# Fitting a nanobody to a charged face of 5-hydroxyisourate hydrolase

Charged protein surfaces pose a chemical problem: their side chains are comfortable in water, and a binder that covers them must replace the interactions it takes away. The site considered here, on 5-hydroxyisourate hydrolase from Actinocorallia, mixes acidic and basic side chains with proline, valine, glycine and glutamine. The binder is a nanobody of 125 residues. All structures and outcomes below are computed predictions, and no binding has been measured.

Target sequence, possibly one domain of the enzyme: MSITIKVVDTVQGRPARDIPARLDAYDGTTWGPVGEDVTDAAGRIAFDAPGDGPFRARLGVGQYFRSAFPEVQVIFDPAAGRSLHVHIAPHAYSAAVVAE

Starting nanobody: QVQLVESGGGSVQAGGSLRLSCVASGDTSSIFNMGWFRQAPGKEREGVAALLTRSGYTYYADSVKGRFTVSLDNAKNTVYLQMNSLKPEDTALYYCAASTRILFDREFFSDYDYWGQGTQVTVSA

Co-folded model of the target and the binder:
Amino acid sequence: MSITIKVVDTVQGRPARDIPARLDAYDGTTWGPVGEDVTDAAGRIAFDAPGDGPFRARLGVGQYFRSAFPEVQVIFDPAAGRSLHVHIAPHAYSAAVVAE
Amino acid sequence: QVQLVESGGGSVQAGGSLRLSCVASGDTSSIFNMGWFRQAPGKEREGVAALLTRSGYTYYADSVKGRFTVSLDNAKNTVYLQMNSLKPEDTALYYCAASTRILFDREFFSDYDYWGQGTQVTVSA
């Protein structure tokens, strides 16, 4: 299935480009790698992920901000939506799963 | 299937400069991180500088911060290490390394899969 991640810089009000990310899939015992990439100019990454989740998104926010969060991890269920929207600031973040 | 070839090493007096180059060939589209390491005689290999190839993010060991600059020319698949204000303690065999995994800040000096043969840098007092 296609999983999309979008990252927004809430301090500047713009897409957060060049955020490194990893996506993992749970196989019932352990987390296995699905893929790695960086966010594009629109702040987006897409992965072609196996199975029906859950998935874990790992975001290297510390490479974008001097942040209280060197890394942000979000575990989510793709049944609730296949688009993960993450809004970042130096001392706060939020994550929402969005229906396609 | 990545090959790395370093060049640009040599001898220089303290306070001088050198520029190292590392040309990557083979399956270079799978490379997410490139880095420079060094090993002085009788010492362990240590990380010097690293770069995330897609974003251009860079980070440095404290001992070289402000003196060394790592950069990438994507068109030539070449990473550079500009070394300024060289000191005798910078004398070492310098290696280029590459990773097919994205390395986050805490991983920048670990888990490299591909290594060059090294180029010698000698800094005399």
């Amino acid at each position: 299935m296609s999983i999309t991640i979008k990252v927004v810089d809430t301090v500047q009000g713009r897409p957060a480009r060049d955020i490194p990310a990893r996506l993992d899939a749970y196989d019932g015992t352990t987390w296995g790698p699905v893929g790695e990439d960086v966010t594009d100019a629109a702040g987006r990454i897409a992965f072609d992920a196996p199975g029906d989740g859950p998935f874990r998104a790992r975001l290297g926010v510390g490479q974008y901000f001097r942040s209280a969060f060197p890394e942000v991890q979000v575990i989510f269920d793709p049944a609730a939506g296949r688009s993960l929207h993450v809004h970042i600031a130096p001392h706060a973040y939020s994550a929402a799963v969005v229906a396609e | 299937q990545v090959q790395l070839v370093e060049s640009g090493g040599g001898s220089v007096q303290a306070g001088g400069s050198l520029r190292l180059s590392c040309v990557a060939s083979g399956d270079t589209s799978s490379i997410f991180n490139m880095g420079w390491f060094r090993q002085a005689p009788g010492k362990e290999r240590e990380g010097v500088a690293a770069l995330l190839t897609r974003s251009g993010y860079t980070y440095y060991a404290d001992s070289v911060k402000g003196r060394f600059t790592v950069s990438l020319d994507n068109a030539k698949n070449t990473v550079y290490l500009q070394m300024n204000s060289l000191k005798p303690e910078d004398t070492a065999l310098y290696y280029c390394a590459a990773s097919t995994r994205i390395l986050f800040d805490r991983e920048f000096f670990s888990d490299y899969d591909y290594w060059g043969q090294g180029t010698q840098v000698t800094v005399s007092a």

Residues are numbered sequentially along each chain, not by an antibody scheme. The starting design meets the target through its three binding loops, CDR1, CDR2 and CDR3. Each variant is made from the running best, initially this design, and compared with it.

## 1. L52P + F108P

The binder's Leu52, in CDR2, rests on the target's Pro20, while Phe108, in CDR3, lies against the target's Gln63. With proline at both positions, the variant is predicted to bind much worse, and no reliable pose emerges. Proline restricts the backbone and lacks an amide hydrogen, so either edit could distort its loop as well as remove a contact.

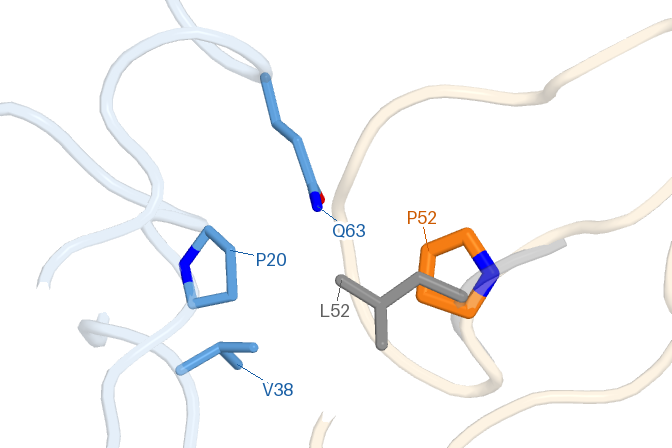
L52P is laid onto the earlier pose near the target's Pro20, Val38 and Gln63, with the old side chain gray, the new one orange and target residues blue. Throughout, dashed lines are the polar contacts of just the one model drawn; some don't hold up in repeat predictions, and the text doesn't count them.

## 2. R54K

Arg54 in CDR2 forms a salt bridge with the target's Asp37 and touches its Val38. The modelled interface deteriorates with lysine, and the nanobody's placement becomes uncertain. Since lysine keeps the positive charge, arginine probably offers something more, such as longer reach or the several hydrogen-bond donors of its flat guanidinium group.

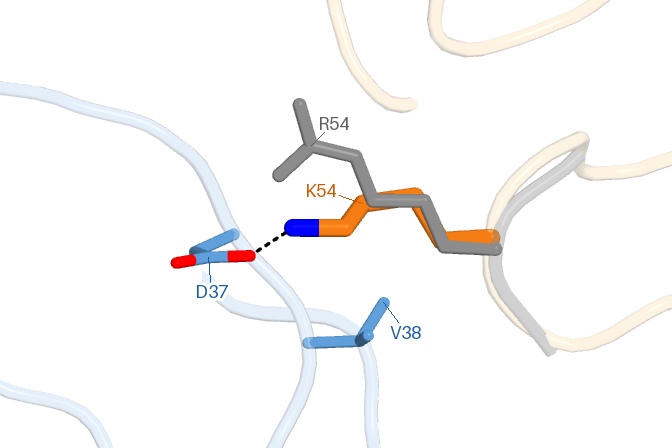
R54K is shown with the target's Asp37 and Val38.

## 3. F104W

Phe104 in CDR3 sits among the target's Pro20, Arg22, Arg58, Gly60 and Glu71. The tryptophan variant is predicted to bind worse and has no dependable pose. A fused double ring may be too wide for a space bordered by so many residues.

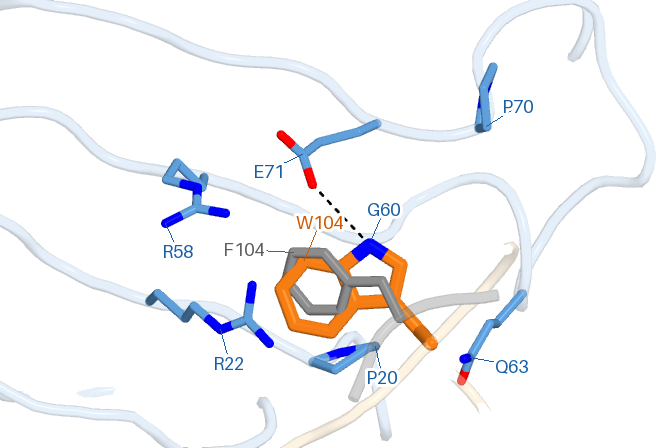
F104W is shown among target residues including Pro20, Arg22, Arg58 and Glu71.

## 4. F104Y

This edit adds a hydroxyl to the same ring, between the target's Pro20, Arg58 and Glu71. The modelled interface is about as good as before, and the starting design remains the running best.

Tyr104 keeps most of the packing and forms hydrogen bonds with the target's Glu71 and the backbone of its Arg58. The binder's Ile102 also reaches the target's Arg22. The new hydrogen bonds may only repay the cost of taking the hydroxyl out of water.

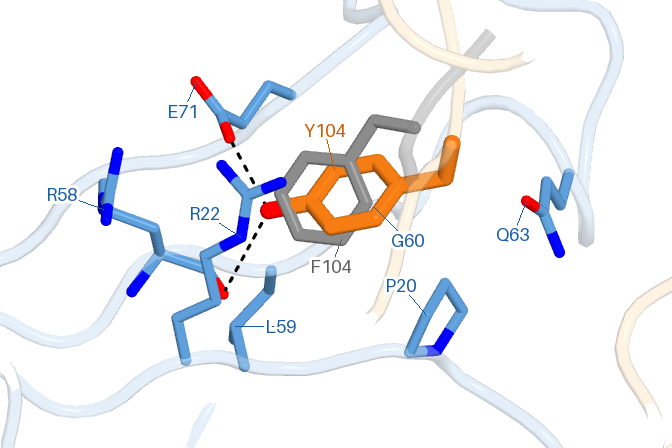
F104Y is shown among target residues including Pro20, Arg58 and Glu71.

## 5. F104D + D105N

Here Phe104, which packs against the target's Pro20, Arg22 and Arg58, becomes aspartate. Its neighbour Asp105, which only grazes the target's Gly62 and Gln63, becomes asparagine. The modelled interface deteriorates sharply, leaving no trustworthy pose. Nearby arginines might seem to invite an acid, but aspartate gives up the ring's nonpolar surface and could also lie near the target's Glu71. That is a plausible cause, although the two edits cannot be separated.

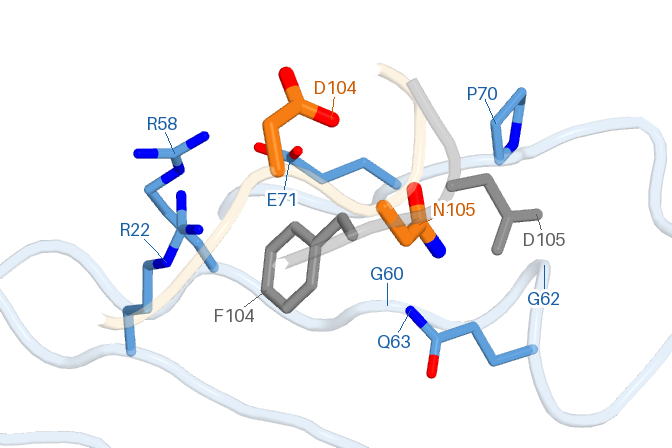
F104D + D105N is laid onto the earlier pose near target residues including Arg22, Arg58, Gln63 and Glu71.

## 6. L52Y + F104L

One edit enlarges Leu52, which rests on the target's Pro20. The other shrinks Phe104, in its niche by the target's Arg58 and Glu71. The variant is predicted to bind better and becomes the running best.

Tyr52 keeps the Pro20 contact, extends to the target's Gln63 and forms a hydrogen bond to the backbone of its Asp18. Leu104 still touches the target's Pro20, Arg58 and Glu71, so an aromatic ring appears dispensable there. Nearby, the binder's Arg54 leaves the target's Asp37 and Val38 for a salt bridge with Asp18, and Phe32 in CDR1 shifts from the target's Glu36 to Val38. Tyrosine's wider reach could explain the gain, but neither edit is tested alone.

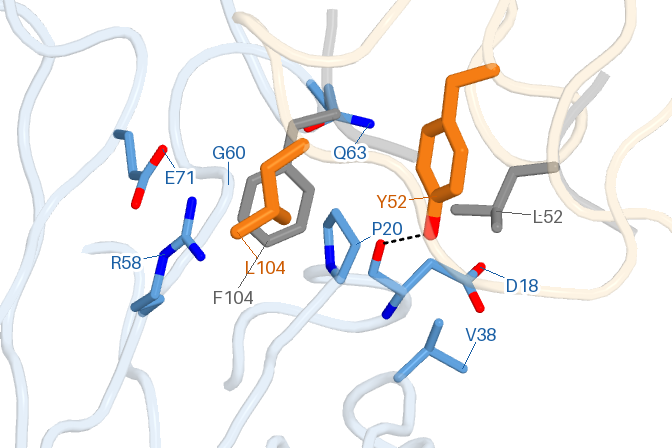
L52Y + F104L is shown with target residues including Asp18, Pro20, Arg58, Gln63 and Glu71.

## 7. R54Y

Arg54 now lies against the target's Asp18 and pairs with its charge. Substituting tyrosine gives a variant that is predicted to bind much worse, with no settled pose. A neutral ring cannot replace the salt bridge. Taken with the lysine variant, this suggests that both the charge and the shape of arginine matter.

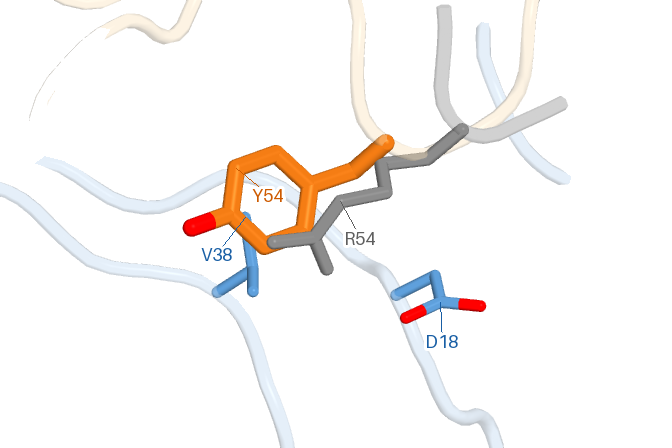
R54Y is shown with the target's Asp18 and Val38.

## 8. Y52R + Y57L

Both edited tyrosines belong to CDR2. Tyr52 spans the target's Asp18, Pro20 and Gln63, and Tyr57 covers its Gly62 and Gln63. The modelled interface deteriorates severely, and the pose is too uncertain to interpret. Losing both flat rings probably weakens packing around Gln63, and Arg52 would add a charge near the binder's own Arg54.

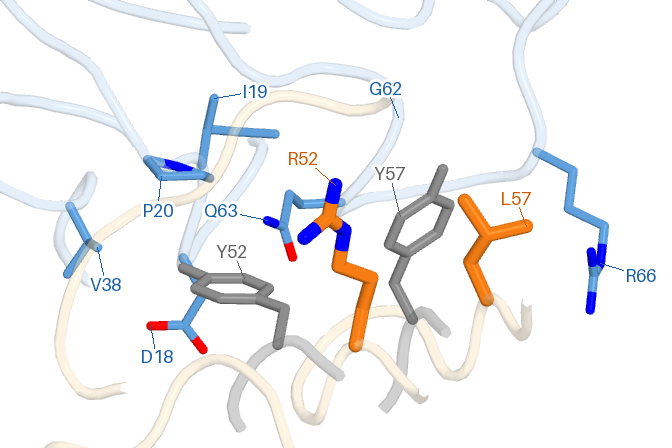
Y52R + Y57L is shown with target residues including Asp18, Pro20, Gly62 and Gln63.

## 9. N33S + R101S

Asn33 in CDR1 has no consistent contact with the target, and Arg101 in CDR3 only brushes the target's Glu36. With serine at both, the nanobody is predicted to bind much worse and is no longer placed reliably. Such sparse contacts do not explain the loss. Either residue might support the shape of the loops, or the charge of Arg101 might act over a distance.

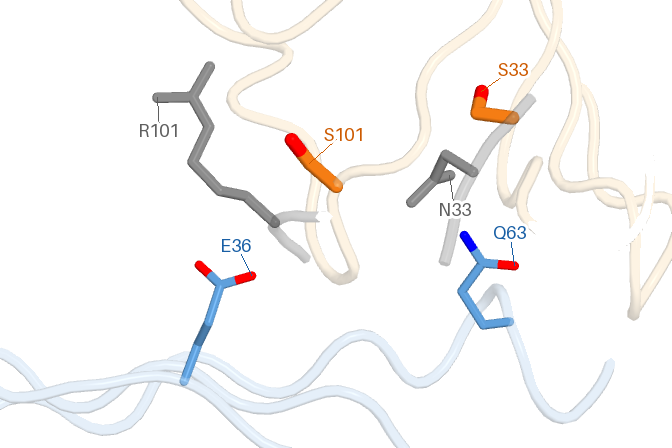
N33S + R101S is shown with the target's Glu36 and Gln63.

## 10. Y52K + L103N

Tyr52 bridges the target's Asp18, Pro20 and Gln63, while Leu103 in CDR3 uses its backbone to form a hydrogen bond with that same glutamine. The modelled interface deteriorates greatly, and no convincing pose remains. Lysine lacks the tyrosine's flat surface. Asparagine could in principle keep the backbone bond, but may alter how the loop sits, so either edit could be responsible.

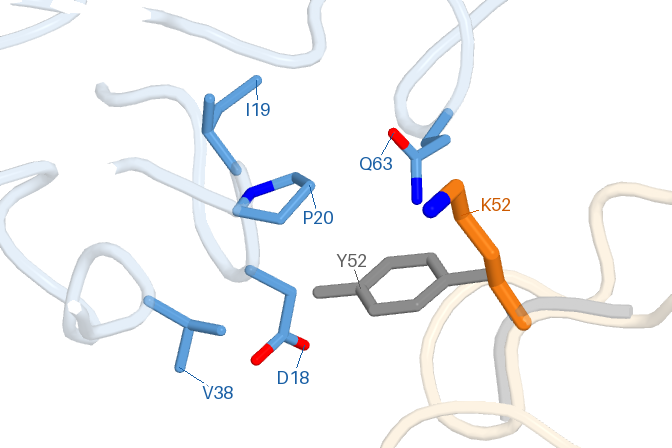
Y52K is laid onto the earlier pose near target residues including Asp18, Pro20 and Gln63.

## 11. D105Y

In the running best, Asp105 in CDR3 touches the target's Pro70, next to Glu71. The tyrosine variant is predicted to bind much better, and the edit is carried forward.

Tyr105 lies against both Pro70 and Glu71. The binder's Leu104 also gains contact with the target's Arg22, and Arg101 forms a salt bridge with the target's Glu36. Aromatic rings pack well on proline, and removing an acid near Glu71 may relieve repulsion. The gain belongs to this single edit, though the shares of packing and charge are unknown.

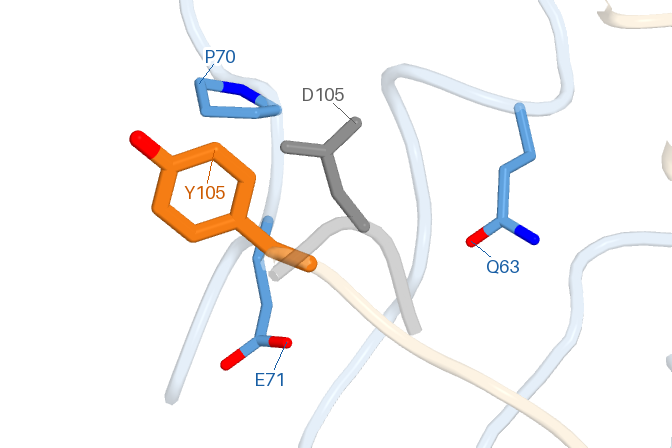
D105Y is shown with the target's Gln63, Pro70 and Glu71.

## 12. Y57G + Y105R

Tyr57 covers the target's Gly62 and Gln63, and Tyr105 covers its Pro70 and Glu71. Replacing them with glycine and arginine makes the modelled interface deteriorate steeply, with no credible pose. Glycine leaves no side chain to pack and may loosen CDR2. Any attraction between Arg105 and Glu71 appears insufficient to offset the loss of the two rings.

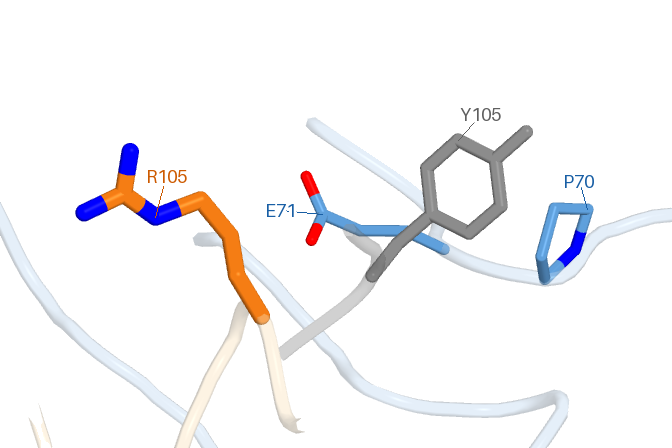
Y105R is laid onto the earlier pose beside the target's Pro70 and Glu71.

## 13. Y52N

This variant changes only Tyr52, which packs on the target's Pro20 and Gln63 and bonds to the backbone of its Asp18. It is predicted to bind much worse.

Asn52 forms a hydrogen bond with Gln63 but reaches neither Pro20 nor Asp18. The binder's Arg54 also loses its salt bridge with Asp18, and Ser55 loses a hydrogen bond to the backbone of Gln63. The tyrosine therefore seems to hold neighbouring CDR2 residues in position, a job that a short polar side chain does poorly.

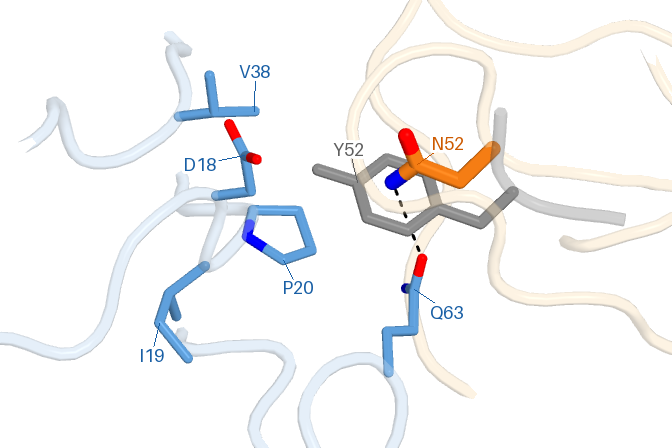
Y52N is shown with target residues including Asp18, Pro20 and Gln63.

## 14. I102V + F108I

Ile102 packs against the target's Pro20 and Glu36, and its backbone forms hydrogen bonds with the target's Arg22 and Glu36. Phe108 rests on the target's Gln63. With smaller nonpolar residues at both positions, the modelled interface deteriorates markedly.

Val102 keeps the packing but loses the backbone bond to Glu36, while Ile108 has no lasting target contact. The binder's Tyr105 slips off the target's Glu71, although Tyr57 gains contact with the target's Arg66. These shifts suggest that CDR3 sits less snugly, without showing which edit matters more.

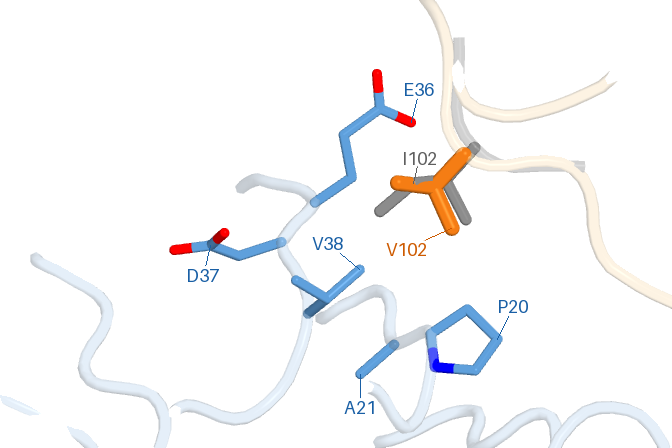
I102V is shown with target residues including Pro20, Glu36 and Asp37.

## 15. S55T + Y57F

Ser55 forms a hydrogen bond to the backbone of the target's Gln63, and Tyr57 lies over the target's Gly62 and Gln63. One edit adds a methyl group and the other removes a hydroxyl. The variant is predicted to bind better, so both enter the running best.

Thr55 and Phe57 make the same contacts as their predecessors, which leaves the gain unexplained. Threonine may stiffen the loop, or phenylalanine may be easier to remove from water.

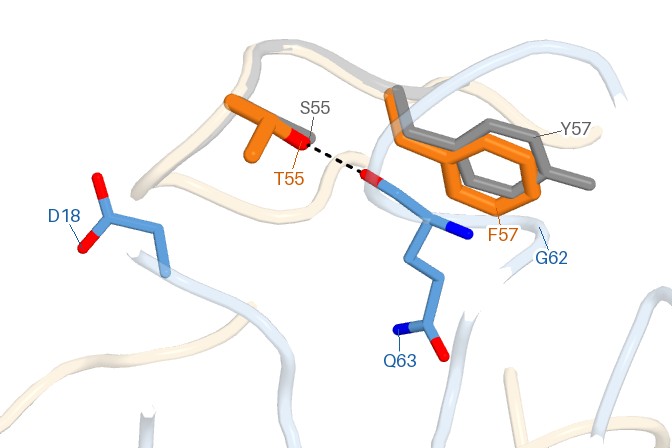
S55T + Y57F is shown with the target's Asp18, Gly62 and Gln63.

## 16. F57Y + E107Y

The first edit restores the hydroxyl to the ring over the target's Gly62 and Gln63. The second replaces Glu107 in CDR3, which forms salt bridges with the target's Arg22 and Arg58. The result is predicted to bind much worse.

Tyr57 keeps its packing, but Tyr107 makes no stable target contact, and a new contact between the binder's Ile102 and the target's Asp37 does not compensate. Because earlier designs tolerate Tyr57, the lost salt bridges are the likelier main cause, though this is not isolated.

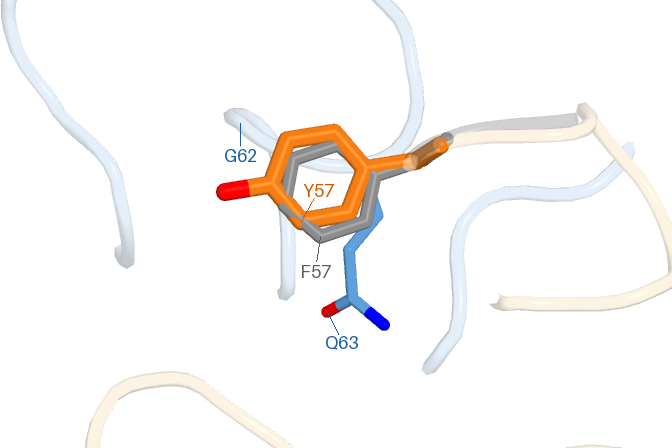
F57Y is shown with the target's Gly62 and Gln63.

## 17. F108Y

Phe108, which packs against the target's Gln63, gains a hydroxyl. The modelled interface deteriorates substantially. Tyr108 still touches Gln63, so the contacts offer no explanation. The hydroxyl may be buried without a partner or may crowd the nanobody's own loops.

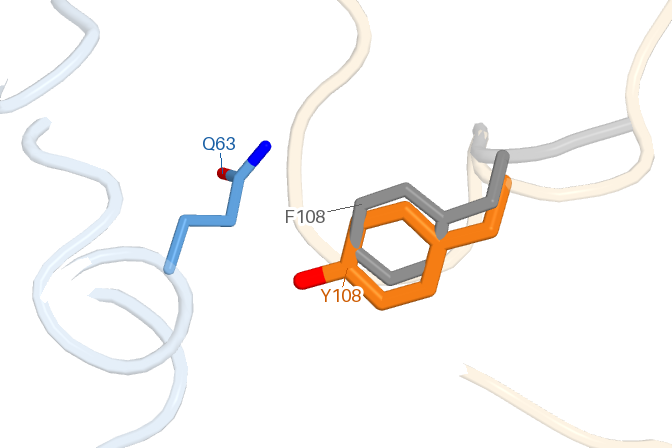
F108Y is shown with the target's Gln63.

## 18. T55I + R101P

Thr55 bonds to the backbone of the target's Gln63. Arg101 forms a salt bridge with the target's Glu36, despite lying near the like charge of its Arg22. This variant is predicted to bind much worse and yields no reliable pose. Isoleucine has no hydroxyl to offer, while proline removes the salt bridge and could bend CDR3 just before the backbone bonds of Ile102.

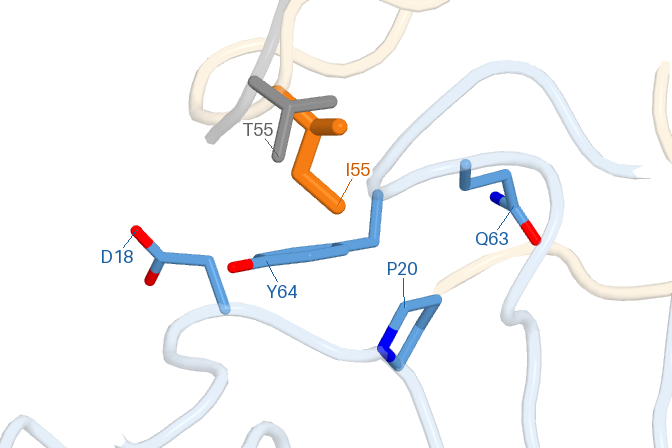
T55I is laid onto the earlier pose near the target's Asp18, Pro20, Gln63 and Tyr64.

## What this target wants from a binder

The best design is variant 15, which carries L52Y + S55T + Y57F + F104L + D105Y. Its interface is modelled with confidence, and it is predicted to bind much better than the starting nanobody.

Final sequence: QVQLVESGGGSVQAGGSLRLSCVASGDTSSIFNMGWFRQAPGKEREGVAALYTRTGFTYYADSVKGRFTVSLDNAKNTVYLQMNSLKPEDTALYYCAASTRILLYREFFSDYDYWGQGTQVTVSA

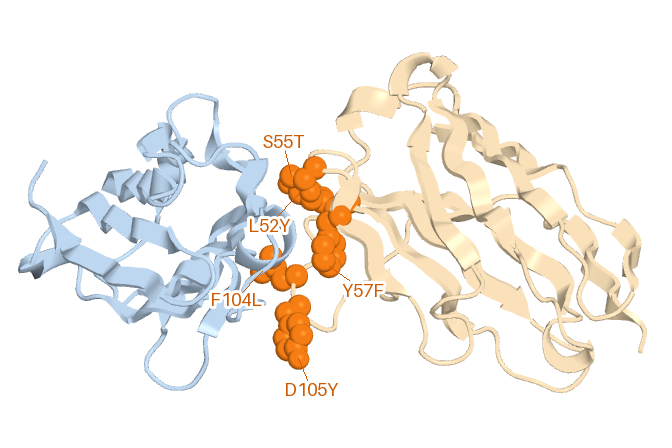
The final complex shows the target in pale blue, the binder in pale orange and the side chains that differ from the start as orange spheres.

The predictions favor aromatic rings over the target's prolines and around its Gln63. The binder's Tyr52 spans the target's Pro20 and Gln63, and Tyr105, the clearest single gain, covers the target's Pro70 and Glu71. Phe57 and Phe108 also pack against Gln63. Binder position 104 suits a medium-sized, largely nonpolar side chain, with leucine in the best design.

They also favor keeping charged partners: the binder's Arg54 for the target's Asp18, Arg101 for Glu36, and Glu107 for Arg22 and Arg58. Hydrogen bonds from the backbones of Ile102 and Leu103 anchor CDR3, and a small hydroxyl-bearing residue at position 55 meets the backbone of the target's Gln63.

Single edits argue against asparagine at binder position 52, lysine or tyrosine at 54, tryptophan at 104 and tyrosine at 108. Paired edits argue, less specifically, against putting proline in these loops, trading packed rings for charged or tiny residues, and removing established salt bridges.